The target is 4-hydroxybenzoyl-CoA thioesterase from Planctomycetota, and the binder is a 68-residue minibinder.

Target sequence: MSCTFKTTRRVEFHETDMAGIVHFANFYKYMEQAEHEYFRSLGLTIVDKQADGSIIGWPRVSAQCSFESPAYYGDLLEIRLNIERIGVKSLTMEYDLWRGKTKIARGRMKTVCCQFTHGSPMQSIAIPEWMLLKFEASMDQAE
Starting binder sequence: QERFDRELREALLAAIEGLNPPQKALFEDLVEIGREDGDDDDDGWVNFVDFLAYLNIIKWIKFFESLQ

Structure prediction before any mutation:
């Protein structure tokens, strides 16, 4: 199955309960890790300082996760990220988490392009064309 | 039960009280964008996950404020 980006994460002891099962809140951390790694793979960061001194940030504004099977301490999770939609100001990413051939979870996160400039309030902005081109190029390489 | 939900609501209200009017406008803008597409399932996780998303937005607003 094609995906825009994939990475892995080993489940650590502190992420599990007394039965060795990953607490559901940690899946949001796993998806955030994948998002940050995806951005870095494009030469981006979620807090990106511009040449003119302004900063572009990417606040997450919604997140959802459906849990299908437990994950356990020591599992190696494959996290597959797909861009579901590129909006004017927003990026919606879909996540599929696998342990081998076992589906563990599916998630979705929306993040928004925002700009901070000294002396002005932060505001949401349209995704800069140079970033848009990077997202689109990575999607073209998925298949 | 009710205590957990009340503590989360109180934390959110306290964080919102720390926002000035332009920050509140941005908070509302980002919340509205997060609710666009209306594709969220009502699976019993929505209120808790929405709450965490709102606190995350406030975190970003405060982070950018700290860069002033």
């Amino acid at each position: 199955m094609s995906c825009t980006f994939k990475t892995t994460r080993r489940v650590e002891f502190h992420e599990t309960d007394m039965a060795g099962i990953v607490h559901f809140a940690n899946f949001y951390k796993y998806m955030e890790q994948a998002e940050h790694e995806y951005f870095r793979s494009l030469g981006l960061t979620i807090v990106d300082k511009q040449a003119d001194g302004s900063i572009i940030g990417w606040p997450r504004v919604s997140a959802q996760c459906s849990f299908e099977s437990p994950a356990y301490y020591g599992d190696l999770l494959e996290i597959r990220l797909n861009i579901e939609r590129i909006g004017v100001k927003s990026l919606t990413m879909e996540y599929d988490l696998w342990r081998g051939k076992t589906k563990i979870a599916r998630g979705r996160m929306k993040t928004v392009c925002c700009q901070f400039t000294h002396g002005s309030p932060m505001q949401s902005i349209a995704i800069p064309e140079w970033m848009l081109l990077k997202f689109e190029a990575s999607m073209d390489q998925a298949e | 039960q009710e205590r957990f939900d009340r503590e989360l609501r109180e934390a959110l209200l306290a964080a919102i009280e720390g926002l000035n009017p332009p920050q509140k406008a941005l908070f509302e803008d980002l919340v509205e964008i997060g609710r666009e597409d209306g594709d969220d399932d009502d699976d019993g996780w929505v209120n808790f996950v929405d709450f965490l998303a709102y606190l995350n937005i406030i975190k970003w607003i405060k982070f950018f404020e700290s860069l002033q």

The complexes are models, and every binding outcome below is a prediction computed from them, not a measurement.

The starting design is the first parent. The first variant carries three substitutions: leucine 30 to asparagine, glycine 34 to tyrosine and phenylalanine 48 to serine. In the parent, Leu30 on helix 2 sits against the target's Pro59, Val61, Val112 and Cys114. Gly34, a turn further on, only brushes the target's Val61, Ser62 and Lys110, and Phe48 on helix 3 covers the target's Phe24. The modelled interaction gets much weaker, so the parent stays. The new contacts can't be read with confidence. Polar side chains replacing two hydrophobic ones probably contribute, but the three changes can't be separated.

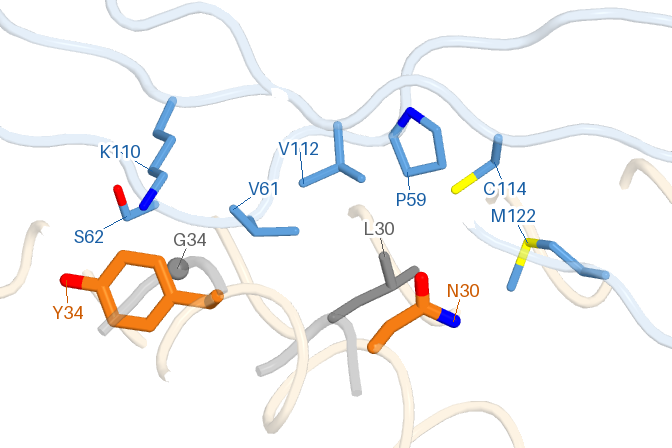
Leucine 30 to asparagine and glycine 34 to tyrosine, with the old side chains in gray, the new ones in orange and the target's residues, including Val61, Lys110 and Val112, in blue. Only one of the repeated predictions is pictured each time, with dashes for its possible hydrogen bonds; the text follows the consensus of the predictions, so the two can differ.

Next come leucine 26 to arginine, leucine 30 to phenylalanine and isoleucine 61 to tyrosine. The binder's Leu26 lies on helix 2 against the target's Met122 and Gln123, Leu30 has the contacts just described, and Ile61 on helix 3 has no steady contact with the target. This variant ranks far lower than the parent, which is kept. Its interface isn't resolved well enough to describe. One likely cost is arginine's charge beside Met122, though the bulkier ring at position 30 could matter as much.

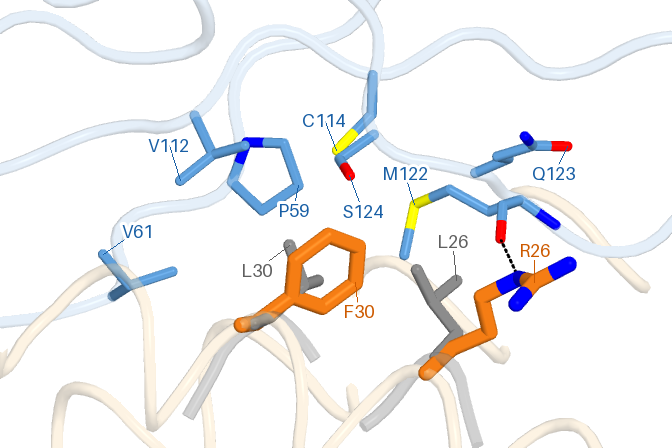
Leucine 30 to phenylalanine and leucine 26 to arginine, near the target's Val61, Val112, Cys114 and Met122.

Two helix 3 positions change together in the next variant: asparagine 56 to tyrosine and phenylalanine 64 to lysine. The side chain of Asn56 hydrogen-bonds to the backbone of the target's Arg60, while Phe64 fills a hydrophobic spot formed by the target's Ile55, Phe116 and Met122. The modelled interface deteriorates, and the parent remains in place. No reliable picture of the new contacts emerges. Lysine's charge is a poor match for that hydrophobic spot, but the loss of Asn56 may also count.

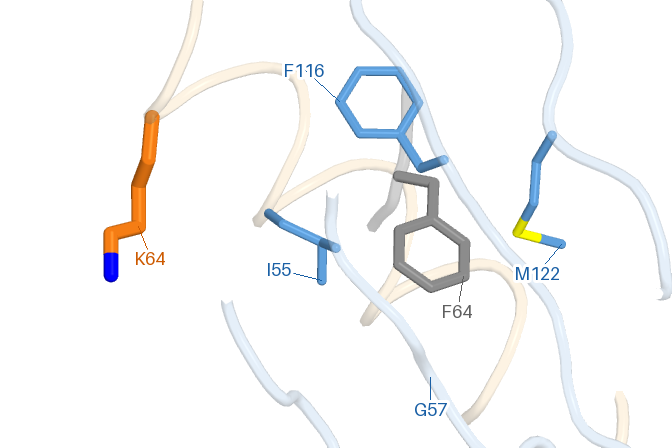
Phenylalanine 64 to lysine, with the variant laid onto the earlier design's pose, near the target's Ile55, Gly57, Phe116 and Met122.

A single substitution follows, valine 46 to aspartate, in the loop leading into helix 3. Val46 has no steady contact with the target. Predicted affinity is higher, and this variant becomes the parent. Asp46 has no steady contact either, so the interface doesn't explain the gain.

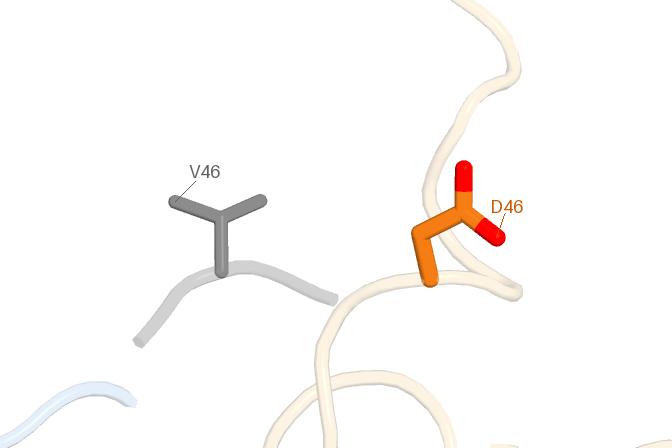
Valine 46 to aspartate, with the old binder laid onto the new pose; no target residue is close enough to be drawn.

Position 64 now changes alone, phenylalanine 64 to tyrosine. In the current parent, Phe64 touches the target's Ile55, Gly57, Phe116 and Met122. The substitution is predicted to weaken binding by a large margin, and the parent is unchanged. Where the tyrosine settles is uncertain. The difference is one hydroxyl group, which suggests that this mostly hydrophobic site tolerates added polarity badly.

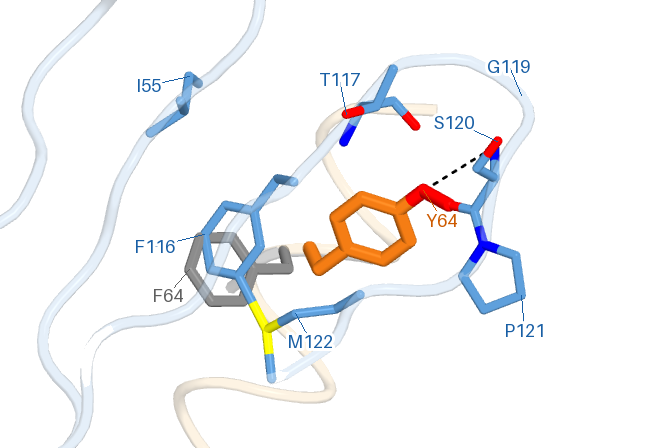
Phenylalanine 64 to tyrosine, near the target's Ile55, Phe116, Gly119 and Met122.

The next variant combines glutamate 36 to lysine, phenylalanine 48 to tyrosine and leucine 67 to glutamate. Glu36, near the end of helix 2, lies at the edge of the target's Lys110. Phe48 covers the target's Phe24, and Leu67, at the end of helix 3, rests on the target's Phe116. This one ranks lower, leaving the parent as it was. The altered contacts are unclear, but charge offers a plausible reason: Lys36 would face another lysine, and Glu67 would put a charge beside Phe116.

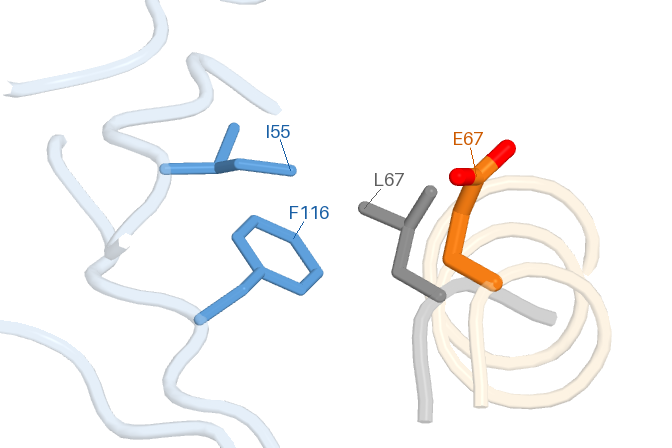
Leucine 67 to glutamate, near the target's Ile55 and Phe116.

Leucine 26 to valine is tried by itself. Leu26 touches the target's Met122 and Gln123. The modelled interaction holds level, and the parent is retained. Val26 keeps Met122 but gives up Gln123, while the binder's Trp45 reaches the target's Gly107 and Arg108, and its Trp60 gains Met122. The smaller side chain is still hydrophobic, which probably explains why so little is lost.

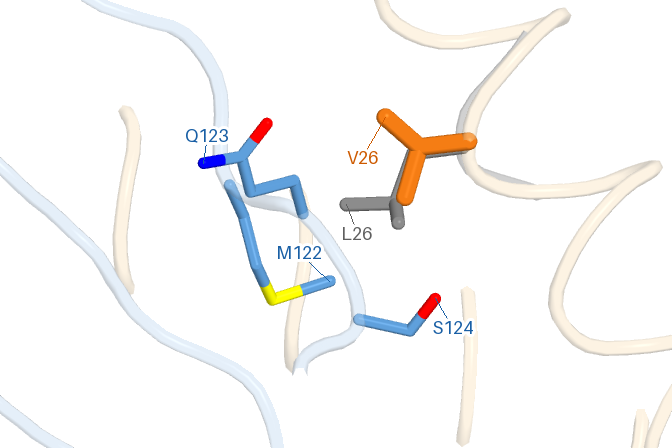
Leucine 26 to valine, near the target's Met122, Gln123 and Ser124.

Aspartate 29 to isoleucine is paired with alanine 53 to glycine. Asp29, on helix 2, hydrogen-bonds to the target's Ser124; Ala53, on helix 3, grazes the target's Arg60, Val61 and Ser62. The modelled interface deteriorates badly, and the parent stands. The new arrangement can't be trusted in detail. Isoleucine's side chain cannot make the hydrogen bond to Ser124, a likely part of the loss, though the glycine may share the blame.

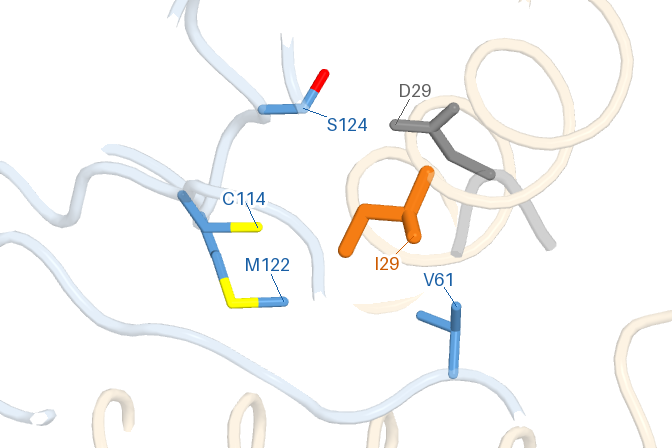
Aspartate 29 to isoleucine, near the target's Val61, Cys114, Met122 and Ser124.

Aspartate 40 to glutamate lies in the loop between helices 2 and 3, where Asp40 has no steady contact with the target. Predicted affinity is essentially unchanged, so the parent is not replaced. Glu40 makes no steady contact either, and the negative charge is the same, so a flat result is unsurprising.

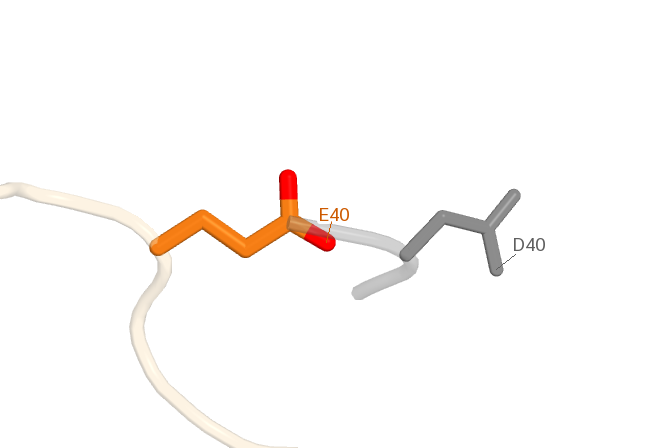
Aspartate 40 to glutamate, with the old binder laid onto the new pose; no target residue is close enough to be drawn.

Isoleucine 57 to valine is another small trim, this time on helix 3, where Ile57 presses against the target's Val61. The substitution is predicted to weaken binding, and the parent keeps its isoleucine. Val57 still touches Val61, so the contact survives in kind; the shorter side chain probably fills the space less well.

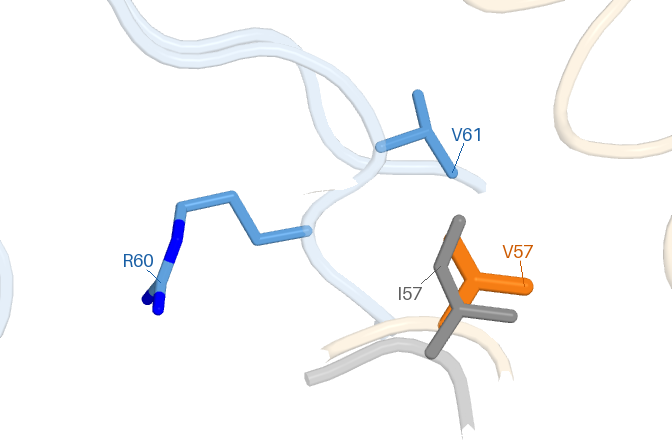
Isoleucine 57 to valine, near the target's Arg60 and Val61.

Three substitutions come next: leucine 26 to methionine, phenylalanine 63 to leucine and glutamine 68 to glutamate. Leu26 meets the target's Met122 and Gln123, Phe63 on helix 3 covers the target's Val47, and Gln68, the last residue, lies against the target's Phe116. The variant ranks lower, and the parent carries on. Its contacts are not clear enough to assign a cause, but a charged glutamate beside Phe116 is one candidate.

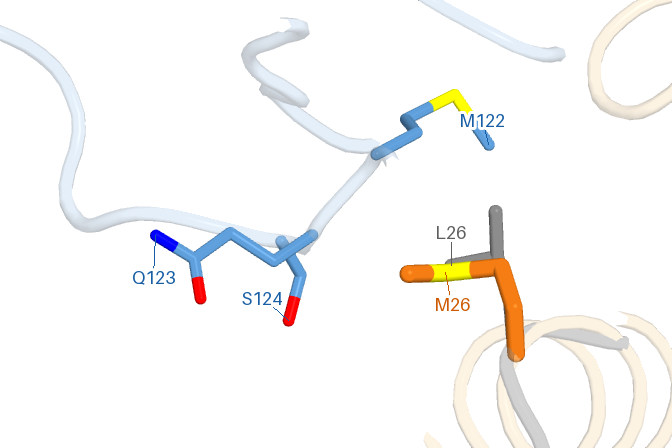
Leucine 26 to methionine, near the target's Met122, Gln123 and Ser124.

Leucine 26 to valine returns, now with glycine 38 to glutamine and glutamine 68 to asparagine. Gly38, in the loop after helix 2, has no steady contact with the target, and Gln68 touches the target's Phe116. The modelled interaction gets stronger, and this variant is the new parent. Val26 holds Met122, Gln38 skims the target's Ser62 and Gln64, and Asn68 keeps Phe116 while its side chain hydrogen-bonds to the backbone of Gly119. Since valine 26 alone made no difference, the gain probably needs one or both of the other changes.

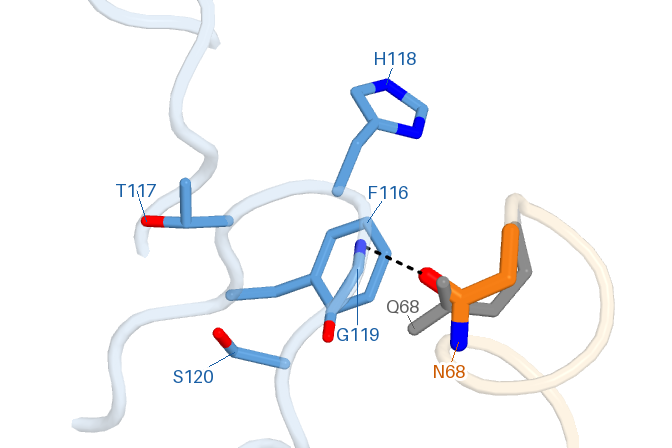
Glutamine 68 to asparagine, near the target's Phe116, His118 and Gly119.

The next combination is leucine 30 to valine, isoleucine 57 to valine and phenylalanine 63 to arginine. Leu30 touches the target's Pro59, Val61, Val112 and Cys114; Ile57 touches Val61, and Phe63 touches Val47. The modelled interface deteriorates, and the parent is kept. Val30 retains only Val112, Val57 still meets Val61, and Arg63 has no steady contact. The binder's Ile33 also loses its backbone hydrogen bond to the target's Lys110. Reduced hydrophobic contact fits the result, but the trio can't be untangled.

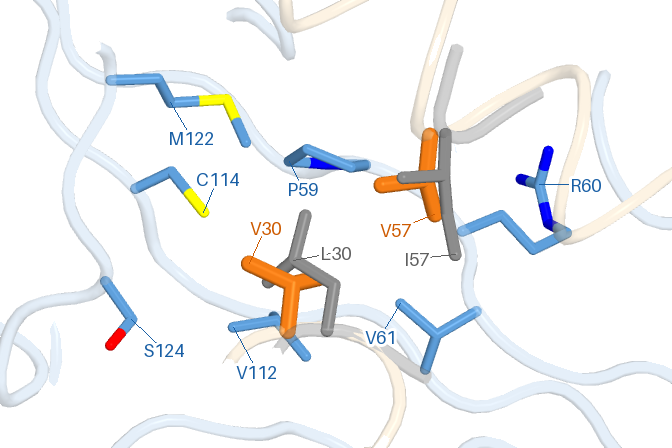
Leucine 30 to valine and isoleucine 57 to valine, near the target's Pro59, Val61, Val112 and Cys114.

Helix 3 then takes valine 49 to glycine, aspartate 50 to asparagine and phenylalanine 63 to tyrosine. Val49 touches the target's Tyr28, Asp50 has no steady contact, and Phe63 covers the target's Val47. Predicted affinity is higher, and the variant becomes the parent. The backbone of Gly49 hydrogen-bonds to Tyr28. Asn50 hydrogen-bonds to the target's Gln64 and, backbone to backbone, to Ala63. Tyr63 keeps Val47, Asp46 gains a hydrogen bond to Tyr28, and Phe48 spreads onto Ala25 and Tyr28. The added polar contacts plausibly help, though no single substitution can claim the gain.

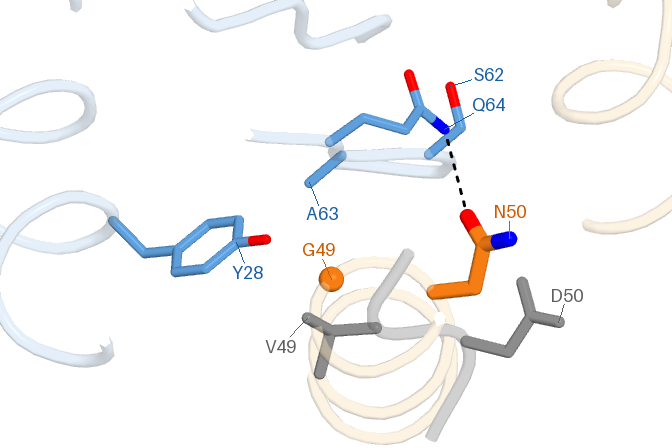
Valine 49 to glycine and aspartate 50 to asparagine, near the target's Tyr28, Ser62, Ala63 and Gln64.

Aspartate 29 to glutamate is combined with phenylalanine 51 to leucine. Asp29 hydrogen-bonds to the target's Ser124; Phe51, on helix 3, has no steady contact with the target. The pair is predicted to strengthen binding and is carried forward as the parent. Glu29 keeps the hydrogen bond and adds a salt bridge with the target's Lys89, while Leu51 still makes no steady contact. The longer acidic side chain reaching a lysine is the likeliest reason, even though Trp45 loses several contacts.

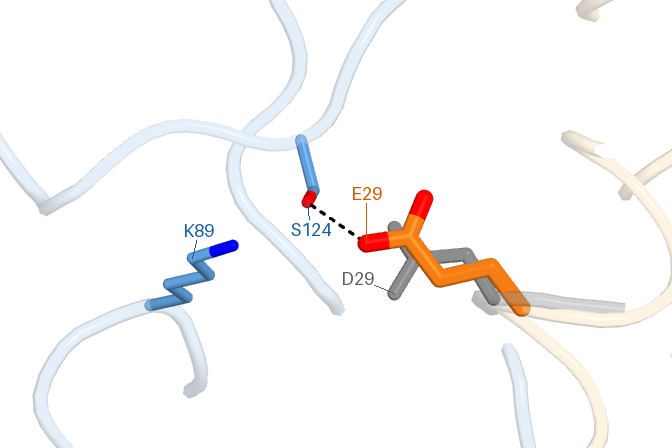
Aspartate 29 to glutamate, near the target's Lys89 and Ser124.

The next variant has glutamine 1 to serine, phenylalanine 48 to alanine and tyrosine 63 to phenylalanine. Gln1, in the loop at the start of the chain, touches the target's Phe24; Phe48 touches Phe24, Ala25 and Tyr28; Tyr63 touches Val47. The variant ranks about level with the parent, which stays. Ser1 keeps Phe24, Phe63 keeps Val47, and Ala48 retains only Phe24. Elsewhere, the binder's Phe4 reaches Ala25, and Trp45 reaches Gln64 and Cys65, perhaps offsetting the smaller side chain at 48.

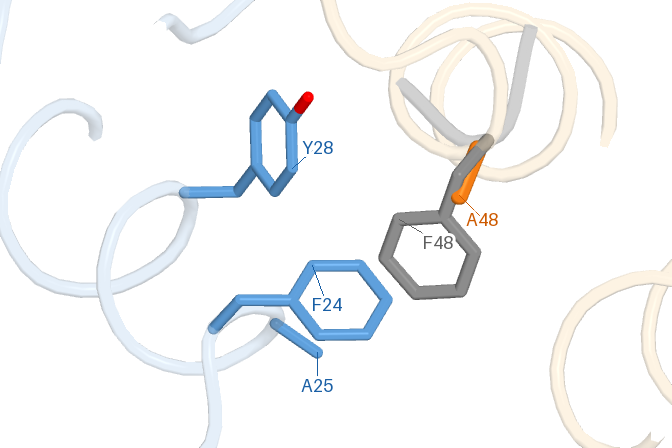
Phenylalanine 48 to alanine, near the target's Phe24, Ala25 and Tyr28.

Phenylalanine 4 to tyrosine changes helix 1, where Phe4 just grazes the target's His23 and Phe24. The modelled interaction is about as strong as before, and the parent is unchanged. Tyr4 sits more firmly on Phe24, but that extra contact brings no visible gain. Both side chains are aromatic, which may be why the swap is tolerated.

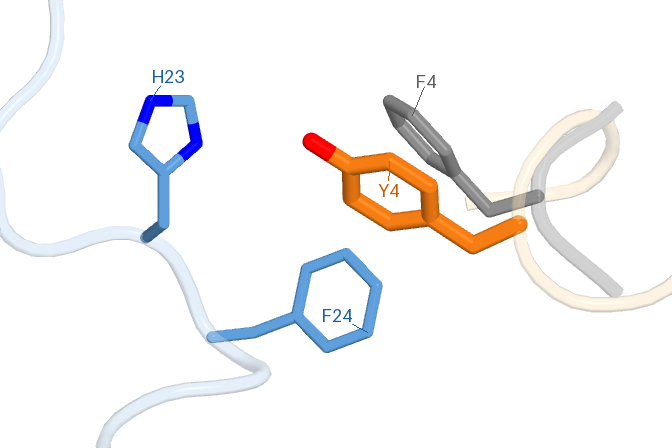
Phenylalanine 4 to tyrosine, near the target's His23 and Phe24.

Finally, glutamate 29 goes to aspartate, leucine 30 to isoleucine and tyrosine 54 to phenylalanine. Glu29 has its salt bridge with the target's Lys89 and its hydrogen bond to Ser124, Leu30 its four hydrophobic neighbors, and Tyr54, on helix 3, a light touch on Val61. Predicted affinity is lower, and the parent is retained. Asp29 keeps Ser124 but loses Lys89, Ile30 loses Val61, and Phe54 still only skims the target. Losing the salt bridge is a reasonable explanation, but the change at 30 may contribute.

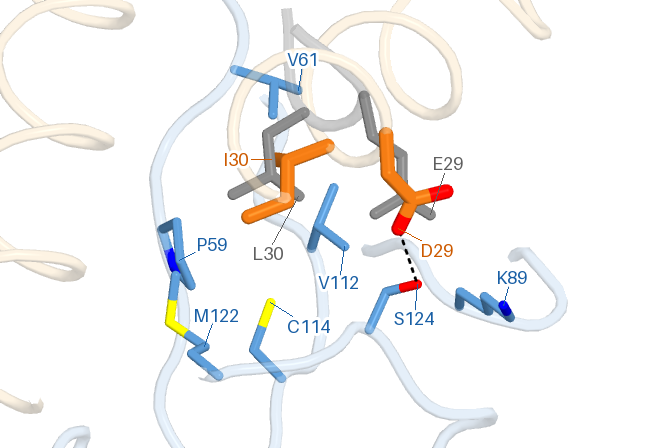
Leucine 30 to isoleucine and glutamate 29 to aspartate, near the target's Val61, Lys89, Val112 and Ser124.

The best design overall is therefore the variant that brought in Glu29 and Leu51, and it ranks far higher than the starting design.

Final binder sequence: QERFDRELREALLAAIEGLNPPQKAVFEELVEIGREDQDDDDDGWDNFGNLLAYLNIIKWIKYFESLN

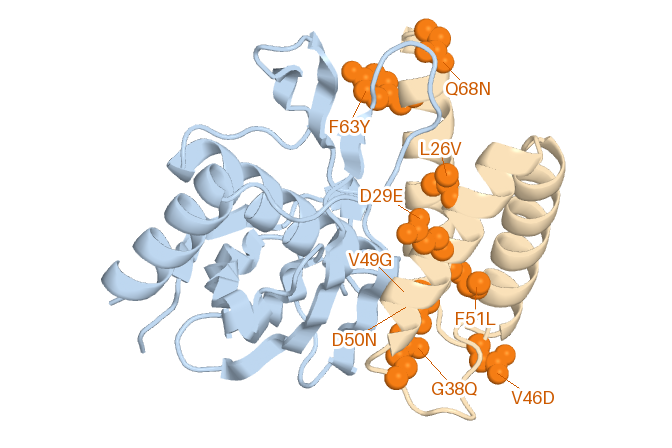
The whole final complex, with the target in pale blue, the binder in pale orange and the side chains that differ from the start as orange spheres.

For this target, the predictions favor a hydrophobic core with polar contacts around it. On helix 3, Phe64 belongs against Ile55, Phe116 and Met122: tyrosine alone is costly there, and lysine appears only in a weaker variant. Ile57 is better than valine against Val61. Leu30 suits the surface of Pro59, Val61, Val112 and Cys114; every replacement tried there ranks lower, though always alongside other changes. Position 26 needs only a modest hydrophobic side chain facing Met122, and valine serves as well as leucine. Trp60 spans a broad patch from Ile46 to Pro59 and Met122, but it is never varied, so its importance is inferred from contacts alone.

At the rim, an acidic side chain at 29 suits Ser124 and Lys89, with glutamate appearing better than aspartate. Glu36 and Asp37 of the final design also form salt bridges with basic target residues, so positive charge there is best avoided. Asn50, Asn56 and Asn68 supply hydrogen bonds along the edges. An aromatic residue at 63 covers Val47, while arginine loses that contact. Position 48 is more forgiving, since alanine is tolerated in one combination. Near Phe116, acidic residues at 67 or 68 appear only in weaker variants, so they are a risk rather than a proven fault. Aspartate at 46 helps on its own, for reasons the contacts don't show.